A minibinder against Bacillus phospholipase C

The starting design is a 67-residue minibinder with four helices, set against a largely helical face of phospholipase C from Bacillus. All structures and outcomes here are computed, with effects on binding judged from predicted complexes and never measured.

Target sequence: MKNAFFYLGLSLHYLGDVNQPMHAANFTNISYPFGFHSKYENFVDTVKDNYRVTDGNGYWNWQSVNPEDWVHASAIAAKTDFPSIVNSKTKGWFMKAAVSQDSADKWRTEVTPVTGKRLIEAQRITAGYIHLWFDTYVNHQ

Starting design: MSKFRKLIKKMMKKGKMSDFLNSMSKAKKSGYSPKDPDDPLNPGNIFLSIVMDDPELKKEFEKYKKN

The predicted pose of the binder on its target:
Amino acid sequence: MKNAFFYLGLSLHYLGDVNQPMHAANFTNISYPFGFHSKYENFVDTVKDNYRVTDGNGYWNWQSVNPEDWVHASAIAAKTDFPSIVNSKTKGWFMKAAVSQDSADKWRTEVTPVTGKRLIEAQRITAGYIHLWFDTYVNHQ
Amino acid sequence: MSKFRKLIKKMMKKGKMSDFLNSMSKAKKSGYSPKDPDDPLNPGNIFLSIVMDDPELKKEFEKYKKN
């Protein structure tokens, strides 16, 4: 049991990481523009409660029983959404945000729909993965 | 339907999957070691803590453990 939870924790660590589009695209805090990664994550923290899933619907059979398939599919989905978060418009507004509240508001507004999508998807994907992992690997057969 | 799907559905209906992901994010920012199975900030231990802290989820999980 303890070993099983350890391996689940390792796979959840990687799954959670690749669900974040900036992580999936290797866009770090030192990428241009400097600091955008950190400010985006701080912004996500301010809105994540608006996207709390409460309908009980997870993606129960989204990928195979192989954990690596879930990580790979999650990374592709998040990488596909990355340009909706980091693009010429949001970079431009971010660079002006320190001296323009209007620009600060504009980049945050622009990224909100895709951010909400990713937050909801992460919850449904993670629920499906945990459920399948326990059914497949931990049920003490 | 699997026994564990019922537990996870209940967890989601209570909004606990959001809480789990938030706790994972905080743990990563703290610099926890993913290689230590006894670290309370390991995602598996975080998941179990959330389940055991809610009487309804705990009861559902213990049905699974018995068998």
């Amino acid at each position: 049991m303890k070993n099983a939870f350890f391996y689940l924790g390792l796979s959840l660590h990687y799954l959670g990481d690749v669900n974040q589009p900036m992580h999936a695209a290797n866009f770090t805090n030192i990428s241009y523009p400097f600091g955008f990664h950190s400010k985006y994550e701080n912004f996500v923290d301010t809105v994540k409660d608006n996207y709390r899933v409460t309908d009980g619907n997870g993606y129960w059979n989204w990928q195979s029983v192989n954990p690596e398939d879930w990580v790979h599919a999650s990374a592709i989905a998040a990488k596909t959404d990355f340009p909706s978060i980091v693009n010429s418009k949001t970079k431009g507004w971010f660079m002006k945000a320190a001296v323009s509240q209007d620009s600060a508001d504009k980049w945050r507004t622009e990224v909100t729909p895709v951010t909400g999508k990713r937050l909801i998807e992460a919850q449904r994907i993670t629920a499906g993965y945990i459920h399948l992992w326990f059914d497949t690997y931990v049920n003490h057969q | 339907m699997s026994k564990f799907r019922k537990l996870i559905k209940k967890m989601m209906k209570k909004g606990k999957m959001s809480d789990f992901l938030n706790s994972m994010s905080k743990a990563k920012k703290s610099g926890y070691s993913p290689k230590d199975p006894d670290d309370p900030l390991n995602p598996g231990n975080i998941f179990l803590s959330i389940v055991m802290d809610d009487p309804e989820l705990k009861k559902e999980f213990e049905k699974y453990k018995k068998n």

Helix 1 of the binder lies along target W60, A127, H131 and F134. Helix 2 lays hydrophobic side chains against target L12, Q123 and T126, while its D19 and K29 pair with target R52 and D45. A long loop and helix 3 cover the target helix running from F5 to H13, and helix 4 reaches target V138. Each round edits the best design so far, called the parent sequence, and edits are carried forward only when they improve on it.

The first round makes L48K in helix 3, where the leucine rests on target F5. With L48K, the predicted hold of the binder on the target is essentially unchanged. The lysine also rests on F5, so its hydrocarbon stem can probably stand in for leucine.

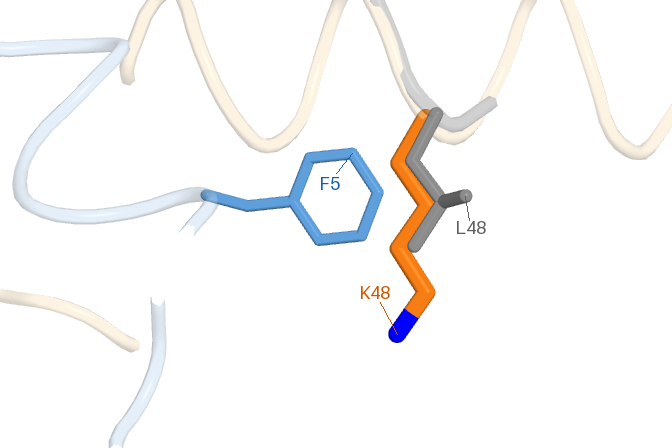
L48K beside target F5, with the old side chain in gray, the new one in orange and target residues in blue. In every panel, a dashed line is a polar contact in that particular model; a bond that most other predictions lack is treated as absent in the text.

Round 2 combines K13G, Y32R, N42Q and L48Y. Binder K13 meets target G56, Y32 lies against target H13 and hydrogen-bonds to it, N42 grazes target F5, F6 and G9, and L48 meets target F5. Should the binder carry these edits, its affinity is predicted to fall sharply. No reliable bound arrangement emerges, so the cause is uncertain. Losing the tyrosine ring and placing a flexible glycine in helix 1 are both plausible costs.

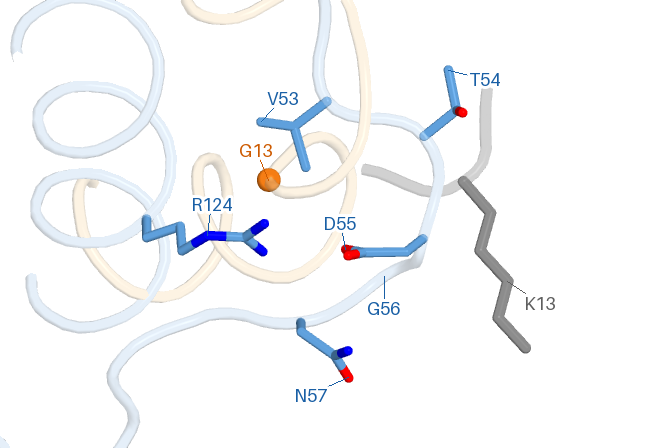
K13G near target G56 and its neighbors, with the variant laid onto the parent's pose.

Round 3 makes R5D, D36E, D38S and N42H. Binder R5 lies against target W60 and H131, D38 forms a salt bridge with target K2, and D36 and N42 both skim target F6. Carrying these edits, the binder is probably no different in strength from the parent sequence. D5 hydrogen-bonds to target H131 and H42 settles against target F6 and G9, but the salt bridge and several other contacts disappear. Gains and losses may cancel.

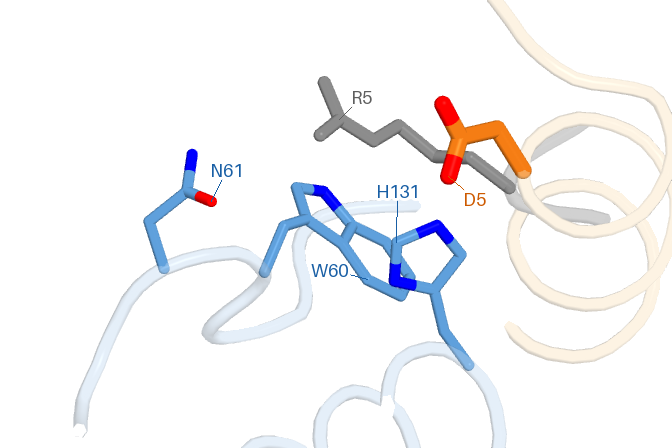
R5D with target W60, N61 and H131.

Round 4 makes Y64M in helix 4, where the tyrosine touches target V138 and N139. The modeled complex suggests that Y64M leaves binding about where the parent sequence has it. Methionine finds no lasting partner on the target, which implies that these tyrosine contacts contribute little in this design.

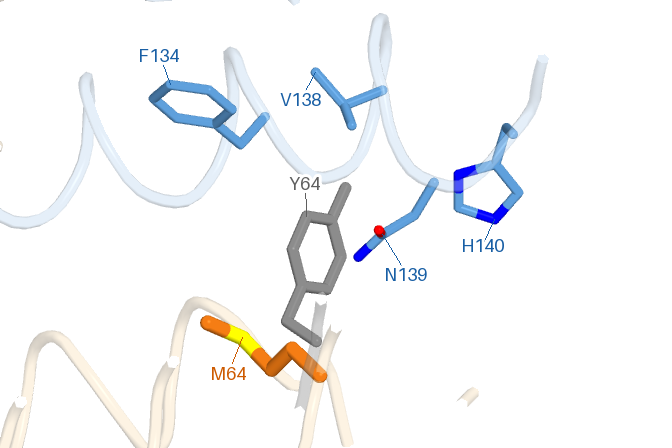
Y64M near target F134, V138, N139 and H140.

Round 5 joins K13E, S18G, N22L and I46F. Binder K13, S18 and N22 touch target G56, R52 and K48 respectively, while I46 has no regular partner. With these edits, the computed hold on the target loosens. The first three positions now only brush the surface, and F46 gains nothing. Thinner contact may explain the loss, as may a helix-weakening glycine in helix 2, but no edit is isolated.

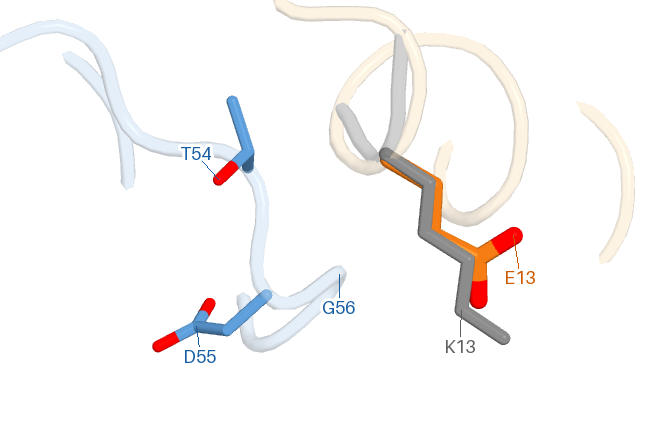
K13E beside target T54, D55 and G56.

Round 6 makes F4Y, M17L, P34A and K35R. Binder F4 lies on target F134, M17 sits against target Q123, T126 and A127, and P34 and K35 make glancing contact around target F6. Should the binder carry this set, its predicted affinity will hold steady. Y4 reaches target N139 as binder Y64 lets it go, and the other positions keep their partners, consistent with mostly conservative replacements.

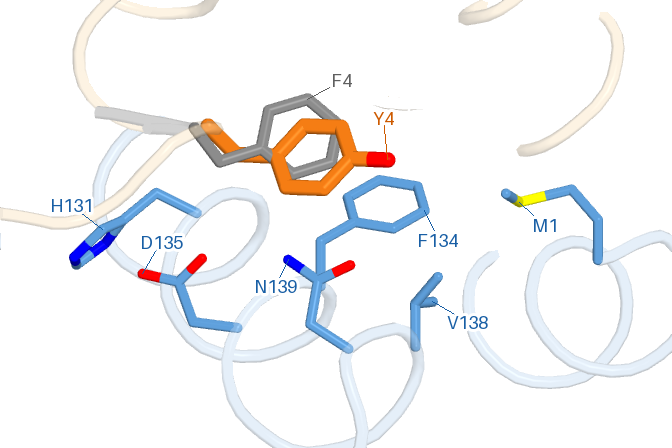
F4Y among target residues including H131, F134 and N139.

Round 7 makes F4M alone, replacing the helix 1 ring that lies on target F134. Carrying F4M, the design is predicted to be a stronger binder than the parent sequence. Methionine keeps the contact, and binder Y64 now meets F134 as well. The flexible side chain may let helices 1 and 4 share this aromatic patch more comfortably. F4M is carried forward into the parent sequence.

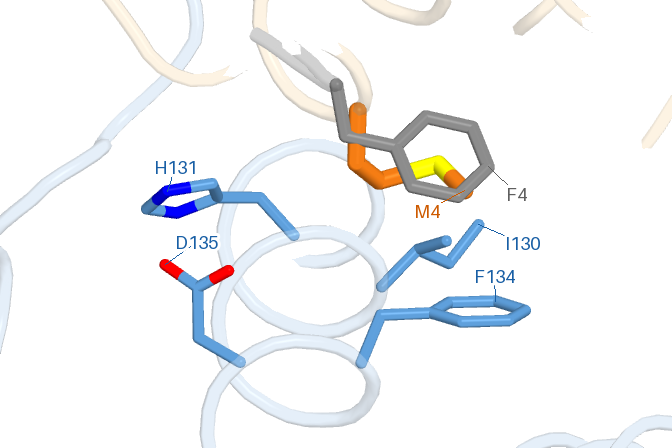
F4M with target I130, H131, F134 and D135.

Round 8 makes E62D, at a helix 4 position with no persistent target contact. The modeled complex suggests that E62D does not appreciably change binding. The shorter acid keeps the charge and also stays clear of the target. Elsewhere, binder K28 gains a hydrogen bond to the backbone of target H13, without evident benefit.

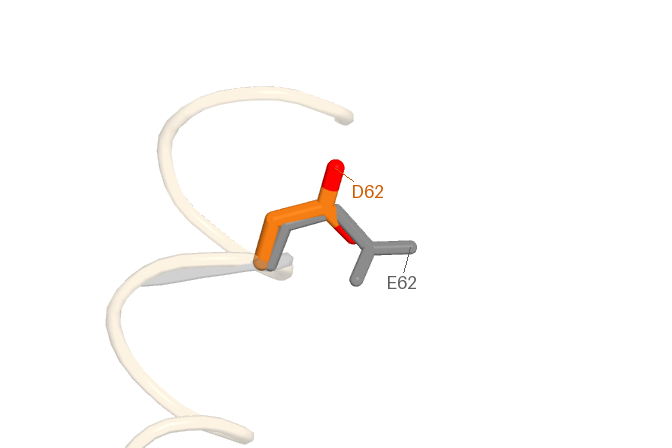
E62D, with no target residue near enough to be drawn.

Round 9 combines S18G, L21V, Y32L and D36E. Binder S18 touches target R52, L21 spans target A122, Q123 and T126, Y32 engages target H13, and D36 skims target F6. With these edits, the predicted hold loosens. V21 no longer reaches T126, and L32 gives up both the ring contact and the hydrogen bond with H13. New contacts, including a backbone hydrogen bond from G18 to target Q123, apparently do not compensate, though the blame cannot be divided among the edits.

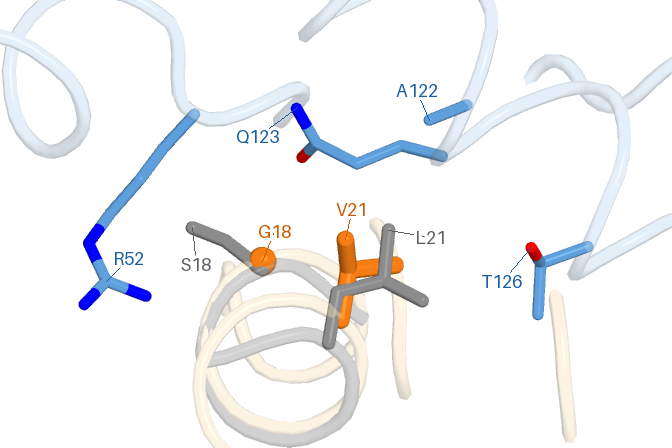
L21V and S18G with target R52, A122, Q123 and T126.

Round 10 makes F20R in helix 2, where the phenylalanine lies against target L12 and T126. Should the binder carry F20R, its affinity is expected to drop steeply. Arginine finds no stable contact, and the binder shifts, with helix 1 exchanging several partners. The likely reason is that this largely nonpolar site suits a hydrophobic ring and offers nothing to repay the burial of a charge.

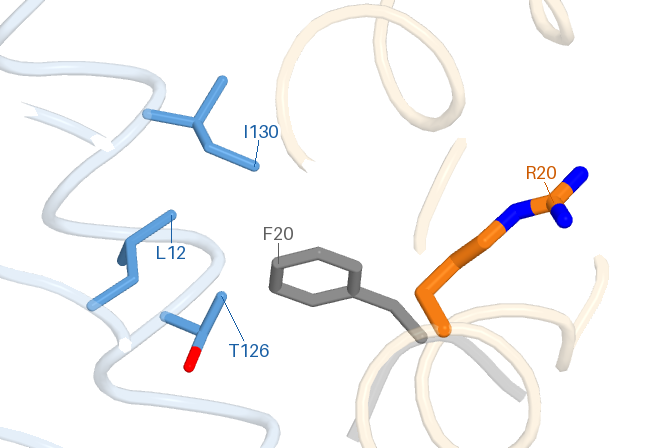
F20R with target L12, T126 and I130.

Round 11 makes G15D, P34F, P37Y and F61I. The backbone of binder G15 hydrogen-bonds to target R52, P34 grazes target F6 and L10, P37 rests on target F6, and F61 on target F5. Carrying these edits, the design is predicted to be a far weaker binder than the parent sequence. It cannot be placed on the target with confidence. Glycine and proline often shape loops, so replacing them may disturb the backbone, but there are no dependable contacts to confirm this.

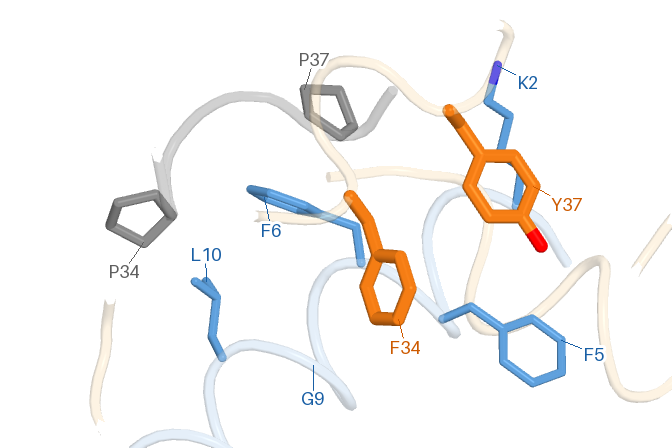
P34F and P37Y near target F5, F6 and L10, with the variant superimposed on the parent's pose.

Round 12 makes P34Y alone, at the loop proline that grazes target F6 and L10. The modeled complex suggests that P34Y binds much as the parent sequence does. Tyrosine lies against target L10 and H13, a fuller contact that brings no clear gain. Since a ring is tolerated here, P34F alone is an unlikely explanation for the previous round.

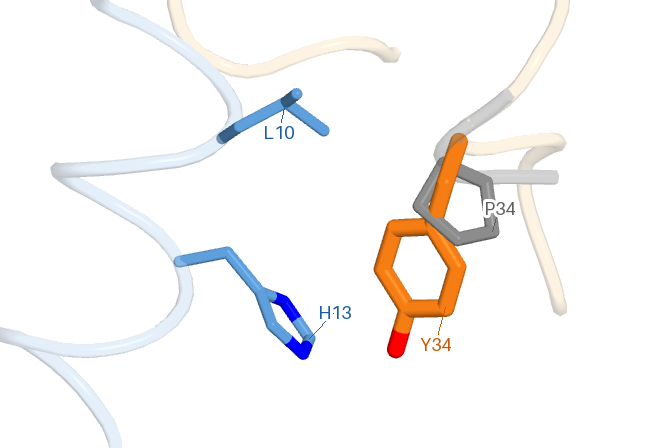
P34Y beside target L10 and H13.

Round 13 combines K9A, G15L, L48N and Y64D. Binder K9 touches target W60, G15 bonds to target R52, L48 meets target F5, and Y64 lies on target F134 while hydrogen-bonding to target N139. With these edits, the computed hold loosens greatly, and no trustworthy complex results. Nonpolar surface is stripped from several places at once. G15 is also replaced, as in round 11, which hints that the turn between helices 1 and 2 needs glycine.

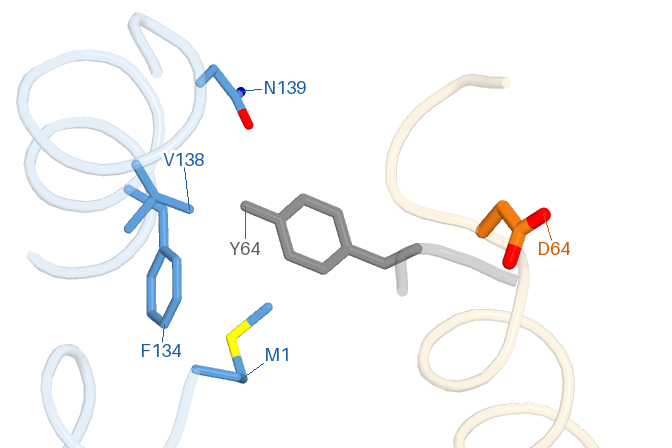
Y64D near target M1, F134, V138 and N139, with the variant laid onto the parent's pose.

Round 14 makes K13E by itself, where the lysine touches target G56. Should the binder carry K13E, its modeled affinity will stay about level. Glutamate only brushes target T54, D55 and G56, and binder M12 loses touch with target W60. The loss in round 5 therefore probably involves the other edits made there.

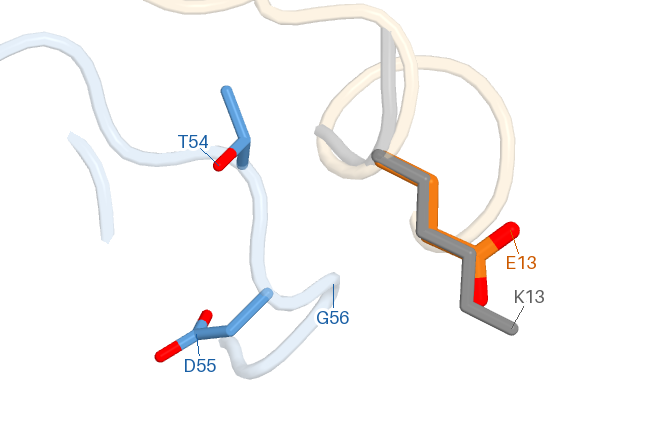
K13E alongside target T54, D55 and G56.

Round 15 makes S25D in helix 2, where serine has no settled contact with the target. Carrying S25D, the binder is predicted to be neither stronger nor weaker than the parent sequence. The aspartate lies near the like charge of target D45. Water, or the nearby binder K29, may soften the repulsion.

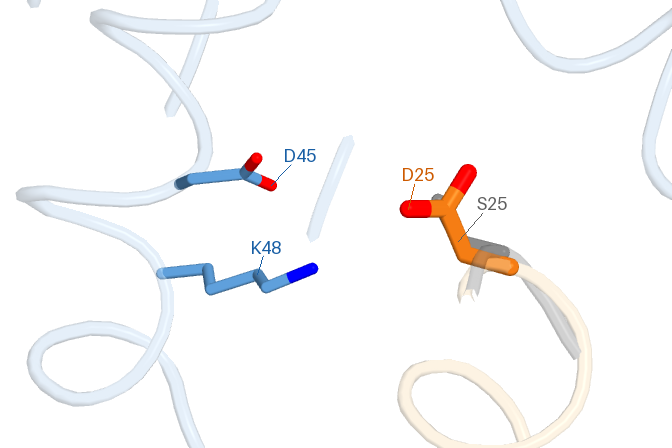
S25D near target D45 and K48.

Round 16 makes M4Y, I8F, G44M and L48Y. Binder M4 meets target F134, I8 sits among target W60, A127, I130 and H131, G44 skims target F5 and G9, and L48 rests on target F5. The modeled complex suggests that these larger side chains do not change binding overall. M44 reaches target F5, L8 and F134, and Y4 adds target V138. However, binder F8 loses A127, Y48 makes only light contact, and binder F20 leaves target L12. The added bulk seems to trade one contact for another.

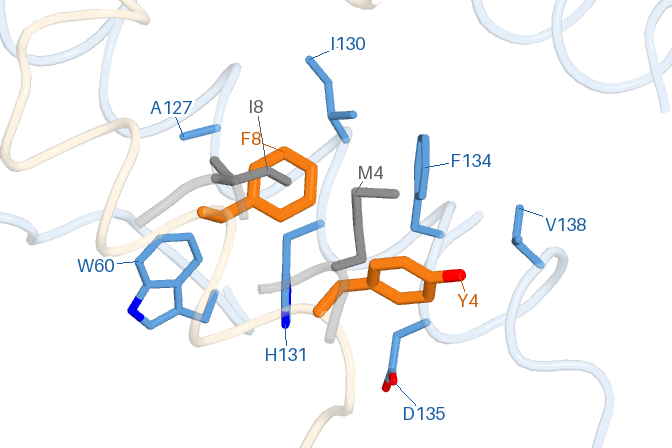
I8F and M4Y with target residues including W60, I130, H131 and F134.

Round 17 makes K35Y, at a loop lysine in faint contact with target F6. With K35Y, the predicted hold on the target is much the same. Tyrosine lies against target L10 and hydrogen-bonds to target Y14, and binder K28 and P34 gain contacts with target H13. The contacts do not explain why no benefit follows.

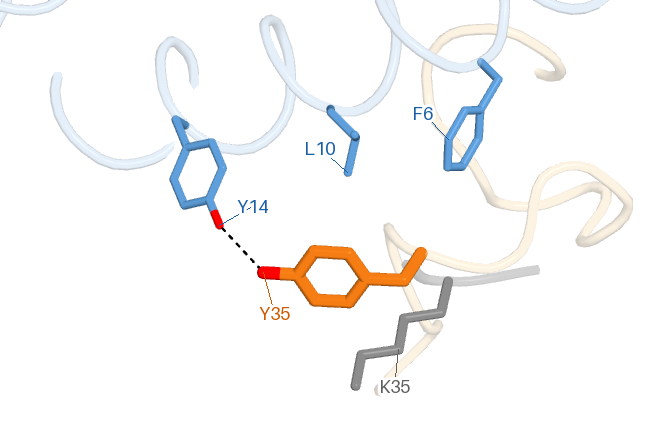
K35Y with target F6, L10 and Y14.

Round 18 combines R5E, N42Q, L48K and N67Q. Binder R5 touches target W60 and H131, N42 grazes target F5, F6 and G9, L48 rests on target F5, and the terminal N67 has no regular partner. Should the binder carry these edits, its affinity is predicted to rise. Q42 hydrogen-bonds to the backbone of target F6 and lies against G9, while Q67 reaches target H140. E5 keeps H131 and binder K48 keeps F5. Elsewhere, the backbone of binder K14 bonds to target R52, M4 adds target H131 and P34 adds target H13, although binder D38 loses its salt bridge with target K2.

The extra reach of glutamine over asparagine may help, but no edit can take sole credit. L48K was neutral alone, and N42Q was also part of the large loss in round 2. All four edits join the parent sequence.

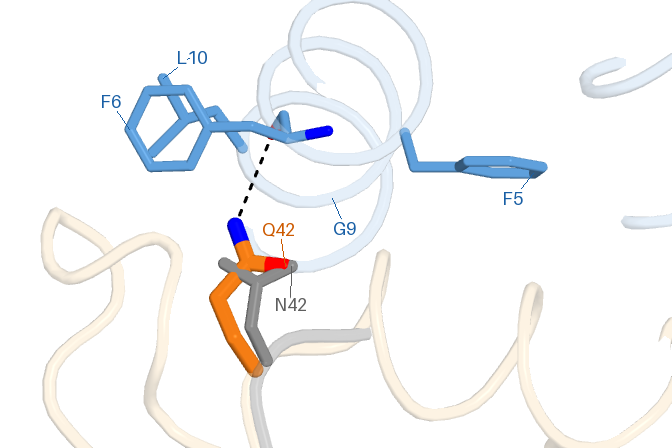
N42Q with target F5, F6, G9 and L10.

Round 19 makes M17L in helix 2, where methionine sits against target Q123, T126 and A127. Carrying M17L, the binder is expected to be no different in strength from the parent sequence. Leucine keeps the same partners, as in round 6, so either medium-sized nonpolar side chain appears to serve. The parent sequence retains methionine.

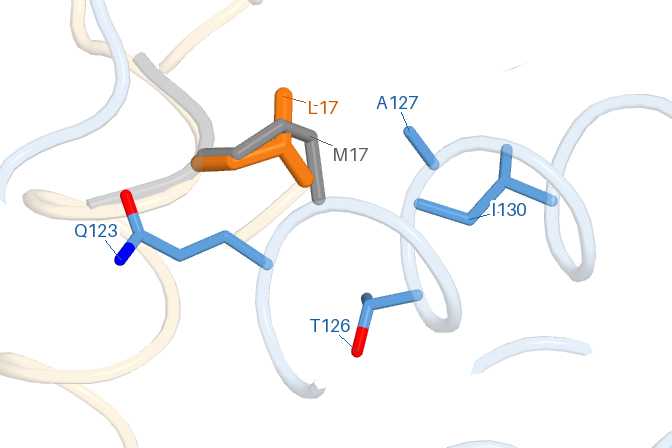
M17L with target Q123, T126, A127 and I130.

The best design overall is that of round 18, which carries F4M, R5E, N42Q, L48K and N67Q. Its interface is modeled with confidence, and it is predicted to bind far better than the starting design.

Final design: MSKMEKLIKKMMKKGKMSDFLNSMSKAKKSGYSPKDPDDPLQPGNIFKSIVMDDPELKKEFEKYKKQ

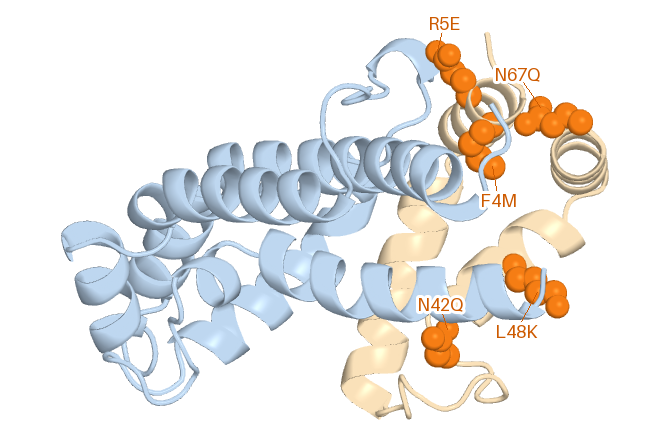
The whole final complex, with the target in pale blue, the binder in pale orange and side chains that differ from the start as orange spheres.

For this target, the predictions favor a hydrophobic center with polar contacts around it. The clearest case is binder F20 against target L12 and T126, where arginine alone causes a large loss. Binder I8, M12, M17 and L21 line the target helix from A122 to H131, and F47 and F61 gather around target F5. Methionine is favored over phenylalanine at binder position 4, next to target F134, and is the only gain traced to a single edit. At the rim, binder D19, K28 and K29 pair with target R52, D17 and D45, though none of these pairs was tested directly. Binder E5, Q42, K48 and Q67 are favored as a group.

The predictions also favor keeping the binder's glycine at 15, serine at 18, leucine at 21 and tyrosine at 32, the last against target H13. Every variant replacing one of these fares worse, although always alongside other edits. A charge at position 20 is best avoided, as, more tentatively, are new glycines in the helices. Adding aromatic rings at loop positions 34 and 35, or bulk across helices 1 and 3, creates new contacts without improving predicted binding.